Mutating a minibinder against a ubiquinol-cytochrome c chaperone domain protein

The target was a ubiquinol-cytochrome c chaperone domain-containing protein from Alphaproteobacteria.

Target sequence: MILHYFIKKGTTDKKTAELIYQKIINNVNSIILCNSKVLKKDINTTFEITSIFIISIFFGSKFKKNKDDFLILQEIMNLFTSDLDYSFRLYGIGDMNIGKNVKFYLKKFYFRVSTYEKIFDNSDIDSFILFIQDLKIFYESENTKPVIEFLYDVSNKLIKESKKRSVNSDFLSRLFI

Starting binder: QRITRFQNFIARIIIILILKKHKKGSGSLIEIVMKLPDEELAELLDAIDDFDDDFDEIFERLL

Backbone model:
């Protein structure tokens, strides 16, 4: 009886995290596809934009008094890490190098947290634009600013929703389809 | 700059994920990471980056 409850709850949190993560990654992929003349279509571009959105959600969640969302947020990171691993396997990277590549990207994500927290705390779109322009996610000679401003607008909406709403199966339903 | 509580929360998650990907994250090591003081997490993350497969050695040095 108690064991069945814990098994069911763990499965529900994992399913909830999968639904939310899928909304995030579908939206990232749509942004890249719709801006294919400006944004590169590669693992690094997907990583950088997905990182912006995940960090936005985590940033908004830190203002909540209730920490009930921790298990779902942790599972979202598990899914993000698994996608990185899967992407390297699809590109034919050898097993010995996959762990190093995943660790490299997770360390980059940790450093992005520091950068984006400062930007979001200060509502500093100018620093956001300068930082994103240098991320090597754009083709050369393209007008990057409208895409970057759009990413900033999405980030602000994610922060606002994350402050207001529990991270549950309906999370992001109004922002992402 | 001073490392924030937000950055330290993320550091714990990242350290646990790195341990899991290398198949070295035992239940006791994960519990130790969750209980570490905030001041030690950035140092642990940097130490893990320097050691590919010696995670147990890293944690013994910190304990």
């Amino acid at each position: 009886m108690i064991l069945h409850y814990f098994i069911k709850k763990g499965t529900t949190d994992k399913k909830t995290a999968e639904l939310i993560y899928q909304k995030i990654i579908n939206n990232v992929n749509s942004i890249i596809l719709c801006n294919s003349k400006v944004l590169k279509k590669d693992i690094n571009t997907t990583f950088e934009i997905t990182s912006i959105f995940i960090i936005s959600i985590f940033f908004g969640s830190k203002f909540k008094k209730n920490k009930d969302d921790f298990l779902i947020l942790q599972e979202i990171m598990n899914l993000f890490t698994s996608d990185l691993d899967y992407s390297f396997r699809l590109y034919g990277i050898g097993d010995m190098n996959i762990g190093k590549n995943v660790k490299f990207y997770l360390k980059k994500f940790y450093f992005r947290v520091s950068t984006y927290e400062k930007i979001f705390d200060n509502s500093d779109i100018d620093s956001f634009i300068l930082f994103i322009q240098d991320l090597k996610i754009f083709y050369e000679s393209e007008n990057t600013k409208p895409v970057i401003e759009f990413l900033y607008d999405v980030s602000n909406k994610l922060i606002k929703e994350s402050k207001k709403r529990s991270v549950n199966s309906d999370f992001l339903s109004r922002l992402f389809i | 700059q001073r490392i924030t509580r937000f950055q330290n929360f993320i550091a714990r998650i990242i350290i646990i994920l790195i341990l899991k990907k290398h198949k070295k994250g035992s239940g006791s090591l994960i519990e130790i990471v969750m209980k570490l003081p905030d001041e030690e997490l950035a140092e642990l993350l940097d130490a893990i980056d320097d050691f590919d497969d010696d995670f147990d050695e890293i944690f013994e040095r910190l304990l």

All structures and binding effects described here came from computational prediction, not measurement.

The first trial combined Q7→E and I10→T, and the outcome was a predicted loss of binding relative to the starting binder. Q7 had rested against target Y110, V113 and S114, and I10 against target F58, F109 and V113. The variant could not be placed reliably, but a small, polar threonine probably suited that greasy patch poorly.

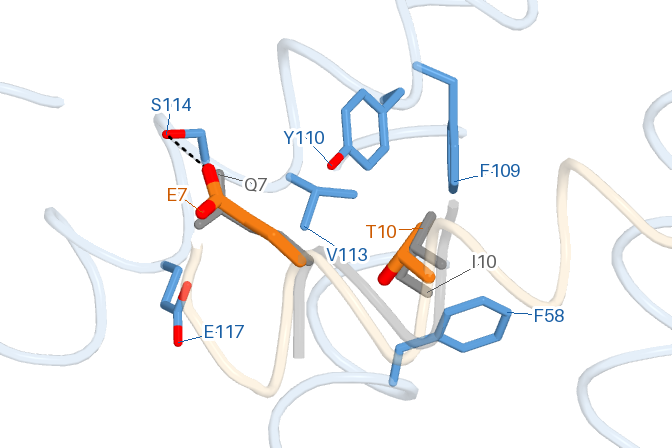
Q7→E and I10→T near target F58, F109 and Y110, with old side chains gray, new ones orange and target residues blue. In every panel, a dashed line is a polar contact in that particular model; a bond that most other predictions lack is treated as absent in the text.

When F6→E and F9→L were applied to the starting binder, predicted binding went down. F6 had nestled among target I55, F58, F59, K62, V113 and E117, while F9 touched target F70. No dependable structure emerged, though burying a carboxylate beside target E117 seemed a likely cost.

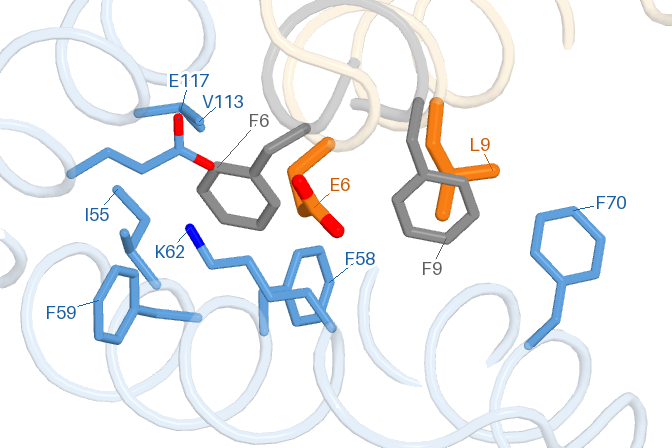
F6→E and F9→L with target F58, F59, F70 and E117.

Following L45→M, the complex was predicted to be more stable, and this variant became the current lead. Both side chains lay against target Y110. Nearby, binder I48 gained contact with target K107, and binder D46 traded its salt bridge to that lysine for a backbone hydrogen bond. Flexible methionine may have let the binder's third helix settle more comfortably.

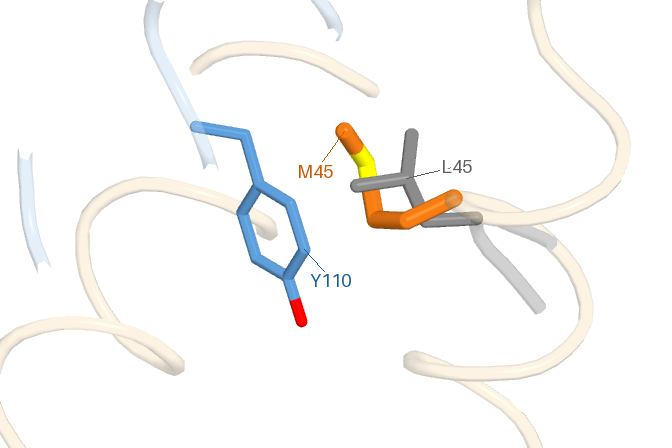
L45→M beside target Y110.

Benchmarked against the current lead, a variant with I10→W, I13→Y and H22→W ranked far lower for predicted binding. I13 had contacted target F70, Q74 and M77, whereas H22 only grazed target K103. The new geometry was uncertain, but large rings at binder positions 10 and 13 could have overcrowded the interface.

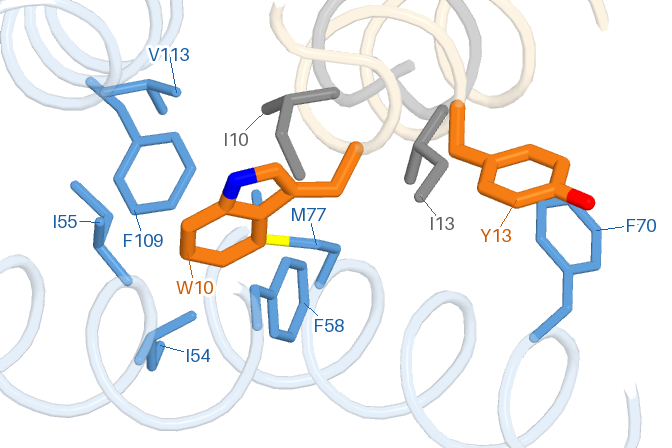
I10→W and I13→Y overlaid on the earlier pose, near target F58, F70, M77 and F109.

The outcome of L17→W, M45→K and D49→E was a large predicted loss of binding, with no trustworthy pose. L17 had sat against target M77, N78 and T81, where tryptophan may not have fitted. Lysine at binder position 45 also put a charge where methionine had covered target Y110.

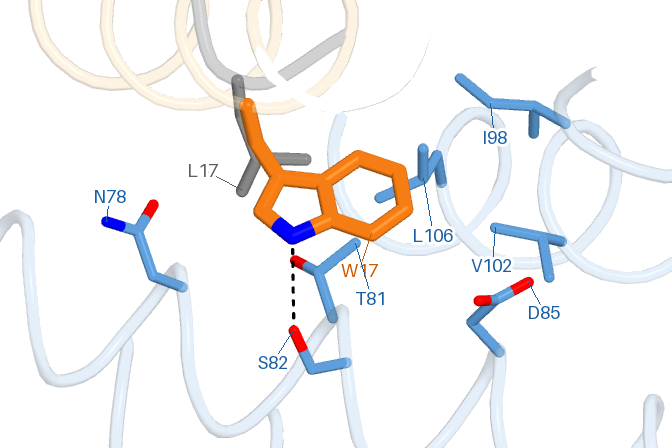
L17→W with target N78, T81, S82 and L106.

With M45→K, D46→W and D49→T applied, predicted binding fell steeply. Binder D46 and D49 had both engaged target K107. The variant's placement was unresolved, but removing two acids and adding a lysine plausibly worked against this positively charged stretch of the target.

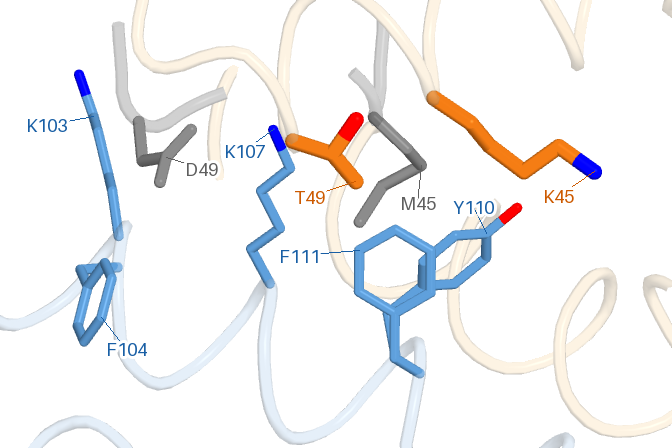
D49→T and M45→K overlaid on the earlier pose, near target K103, K107 and Y110.

Following I10→F and I48→E, the modelled complex was much less stable and had no well-defined arrangement. Phenylalanine may have been too bulky between target F58, F109 and V113. I48 had leaned on target K103 and K107, probably using their hydrocarbon stems, which glutamate would cover less well.

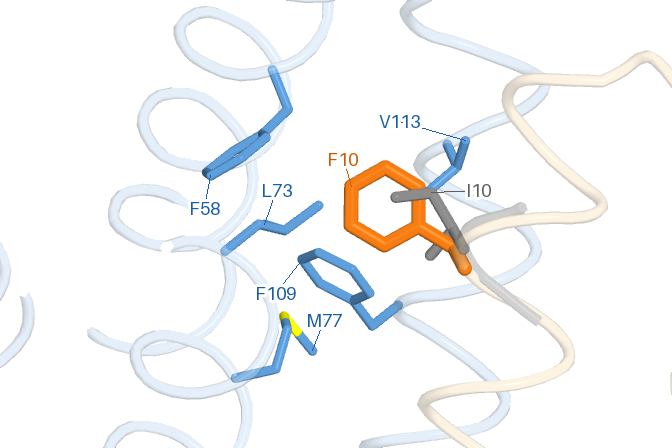
I10→F among target F58, F109 and V113.

Against the current lead, the I13→L, L17→H and M45→F variant ranked lower for predicted binding. L13 reached target F58, H17 hydrogen-bonded to target N78, and F45 stayed on target Y110. Binder D46 lost its backbone bond to target K107, but contacts were mostly gained and did not readily explain the result.

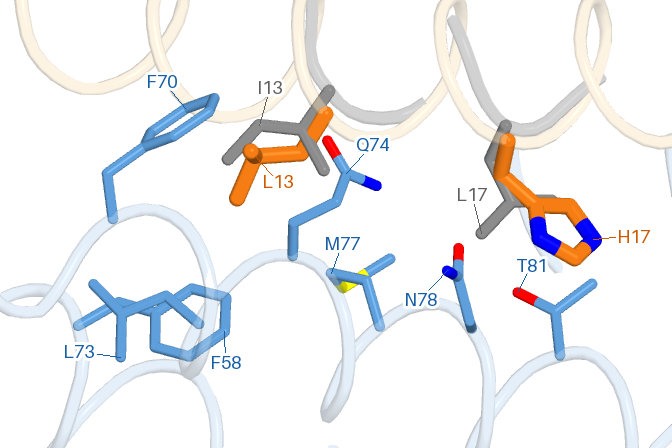
I13→L and L17→H with target F58, Q74, M77 and N78.

The outcome of Q7→E, E40→Q and D49→G was no real change in predicted binding, so the current lead stayed. E7 hydrogen-bonded to target S114 but sat near the like-charged target E117, and binder position 40 made no lasting contact either way. G49 gave up the salt bridge to target K107, suggesting that it was dispensable here, perhaps offset by a new backbone bond between binder I48 and that lysine.

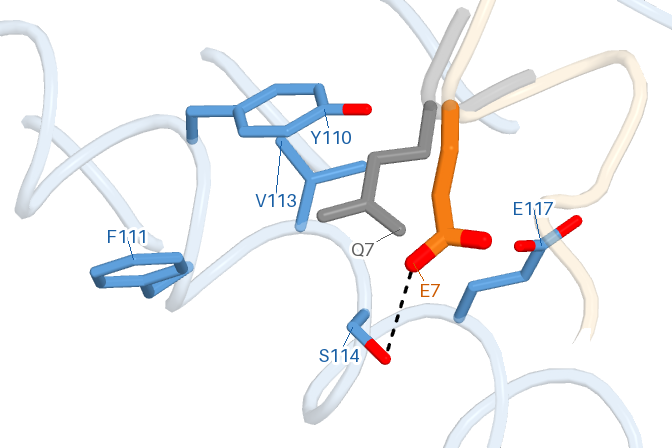
Q7→E near target Y110, S114 and E117.

When F6→W, F9→E and I10→T were applied, computed binding went down. W6 lost touch with target I55 and K62, E9 merely brushed target F63 and F70, and T10 no longer reached target F58. Thinner hydrophobic packing was the likely cause.

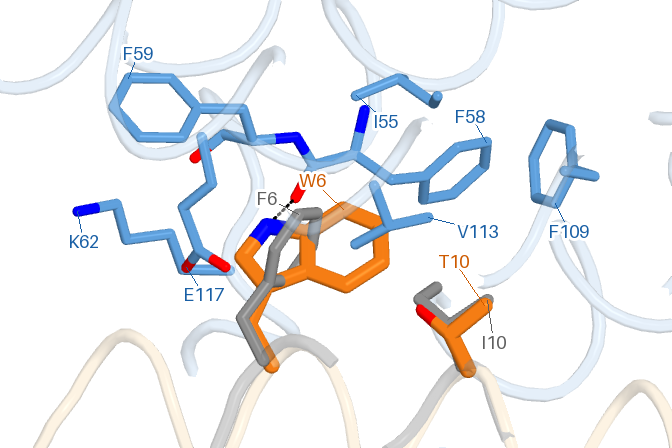
F6→W and I10→T with target I55, F58, F109 and V113.

Following F6→Y, I18→M and H22→Q, the complex was predicted to be far less stable. I18 had touched target K103 and L106, and the new contacts could not be established. One possibility was that the largely nonpolar pocket around binder F6 accommodated a hydroxyl badly.

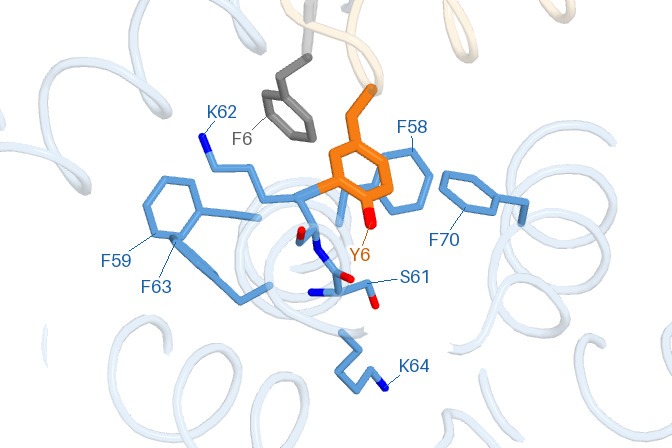
F6→Y near target F58, F59, K62 and F70.

Benchmarked against the current lead, the I13→M and L17→A variant ranked far higher for predicted binding and replaced it, keeping M45. M13 reached target F58 and L73 and formed a backbone hydrogen bond with target Q74. A17 still touched target M77, N78 and T81, while binder I14 gained target M77 and F109. The smaller residue may have let the helix sit closer, although this trial did not separate the two mutations.

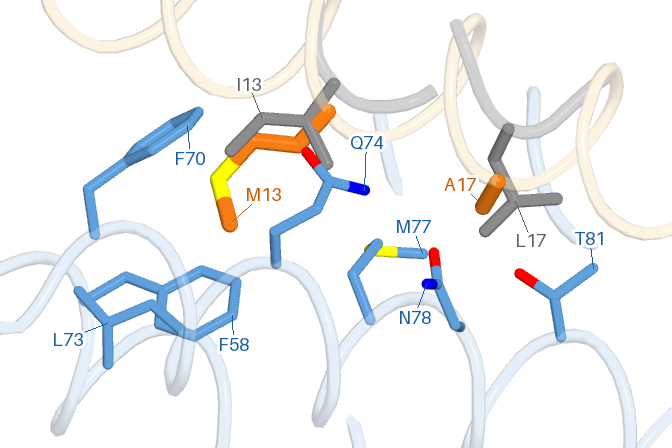
I13→M and L17→A with target F58, L73, Q74, M77 and T81.

The outcome of F6→Y and I16→H was a large drop in predicted binding. Y6 hydrogen-bonded to the backbone of target F59 but lost target I55, and H16 added a hydrogen bond to target Q74, which isoleucine had simply rested on. The new bonds apparently did not repay the cost of burying polar groups.

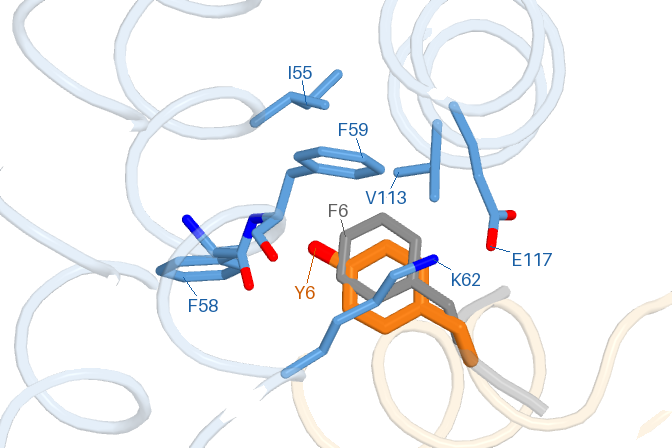
F6→Y among target I55, F58, F59 and V113.

With A17→L and K20→H applied, expected binding went down. The restored leucine missed target T81, and H20 dropped a salt bridge to target E75. Binder M13 also lost target L73, and binder I14 lost target M77, consistent with a bulkier residue 17 propping the helix away.

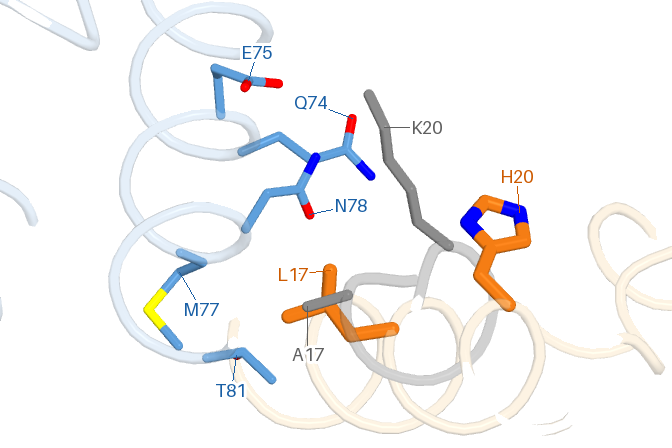
A17→L and K20→H near target E75, M77, N78 and T81.

Following F6→Y, F9→W and I14→V, the modelled complex was far less stable. W9 spread onto target F58 and L73, but Y6 again lost target I55, and V14 fell short of target F109 and Y110. Extra contact at the edge seemingly could not replace central packing.

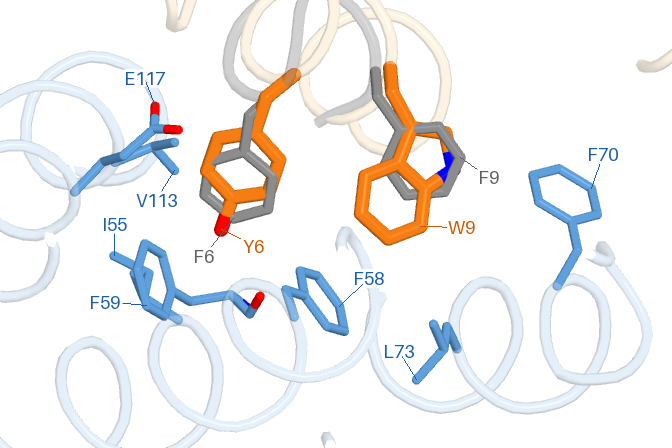
F6→Y and F9→W with target I55, F58, F70 and L73.

Compared with the current lead, the T4→R and I48→E variant ranked far lower for predicted binding. Threonine's hydrogen bond to target E117 vanished, and R4 only skimmed target Y110. E48 scarcely met target K107, where isoleucine had contacted both it and K103. Neither new charge formed a salt bridge, despite oppositely charged target residues in the area.

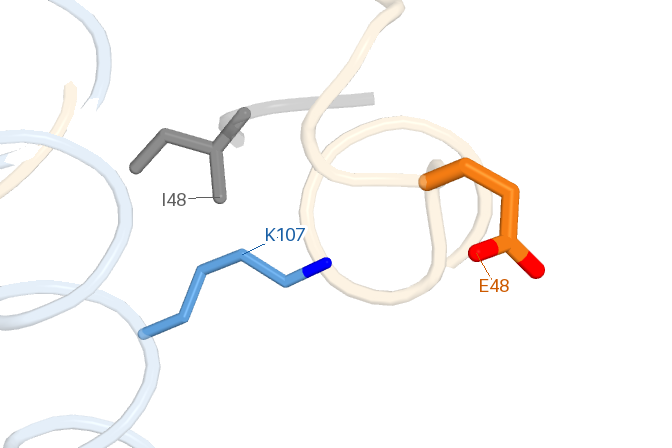
I48→E beside target K107, with the old binder overlaid on the new pose.

The outcome of R5→T, F9→M and K21→Q was a predicted gain in binding, and all three entered the current lead. K21 had paired with target D85 but lay near target R89, whereas Q21 hydrogen-bonded to target S82, possibly relieving repulsion. Binder position 5 had no steady contact before or after, and M9 let go of target F70, so that aromatic contact appeared unnecessary.

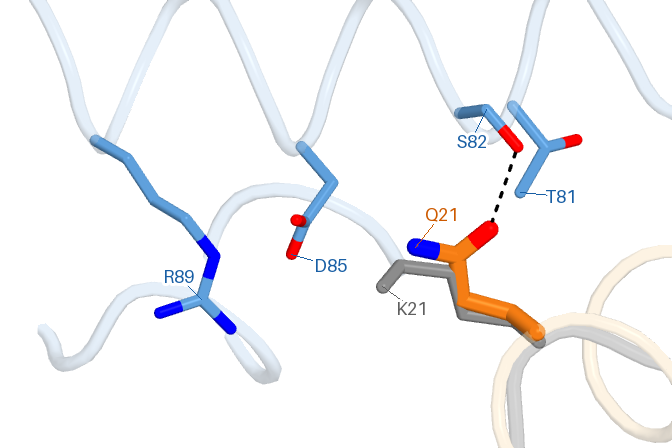
K21→Q near target S82, D85 and R89.

When I14→F and D53→Y were applied, predicted binding fell sharply. F14 kept the same target neighbors as isoleucine, though its bulk may have strained the fit. Y53 lost aspartate's hydrogen bonds to the backbone of target G99 and K100 and its salt bridge to target K103. Binder D46 and I48 also lost contacts with target K107.

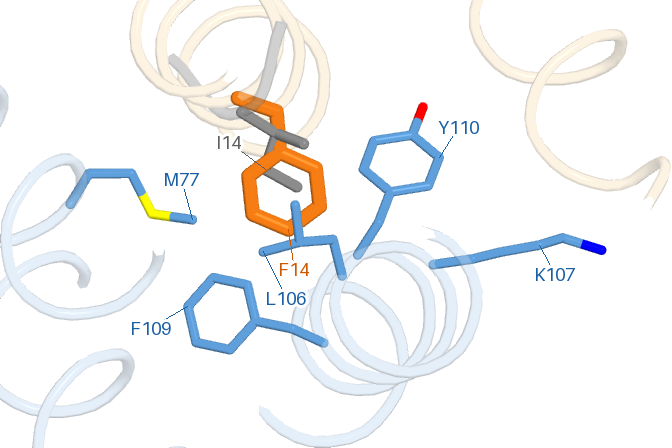
I14→F among target M77, L106, F109 and Y110.

The best design overall carried R5→T, F9→M, I13→M, L17→A, K21→Q and L45→M. It ranked far above the start for predicted binding, with a confidently modelled interface.

Final binder: QRITTFQNMIARMIIIAILKQHKKGSGSLIEIVMKLPDEELAELMDAIDDFDDDFDEIFERLL

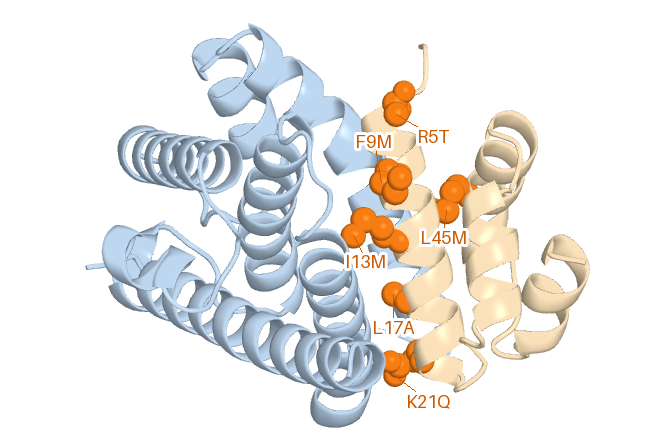
The final complex, with the target pale blue, the binder pale orange and side chains that differ from the start as orange spheres.

Overall, the predictions favored a closely fitted hydrophobic face on the binder's first helix: phenylalanine at 6 against target I55, F58 and F59, and isoleucines at 10 and 14 around target F109. Every variant altering those positions fared worse, although each carried other mutations too. They also favored flexible methionine at 13 paired with small alanine at 17 over target M77, and, as part of a combined change, neutral glutamine at 21 beside target S82.

Elsewhere on the binder, the preferred arrangement had threonine at 4 bonding to target E117, methionine at 45 on target Y110, isoleucine at 48 across target K103 and K107, and aspartate at 53 meeting target G99, K100 and K103. The predictions argued against polar or oversized groups in the central hydrophobic patch, bulk at binder position 17 and charges at 45 or 48. An added hydrogen bond was not enough to improve predicted binding when close packing was lost.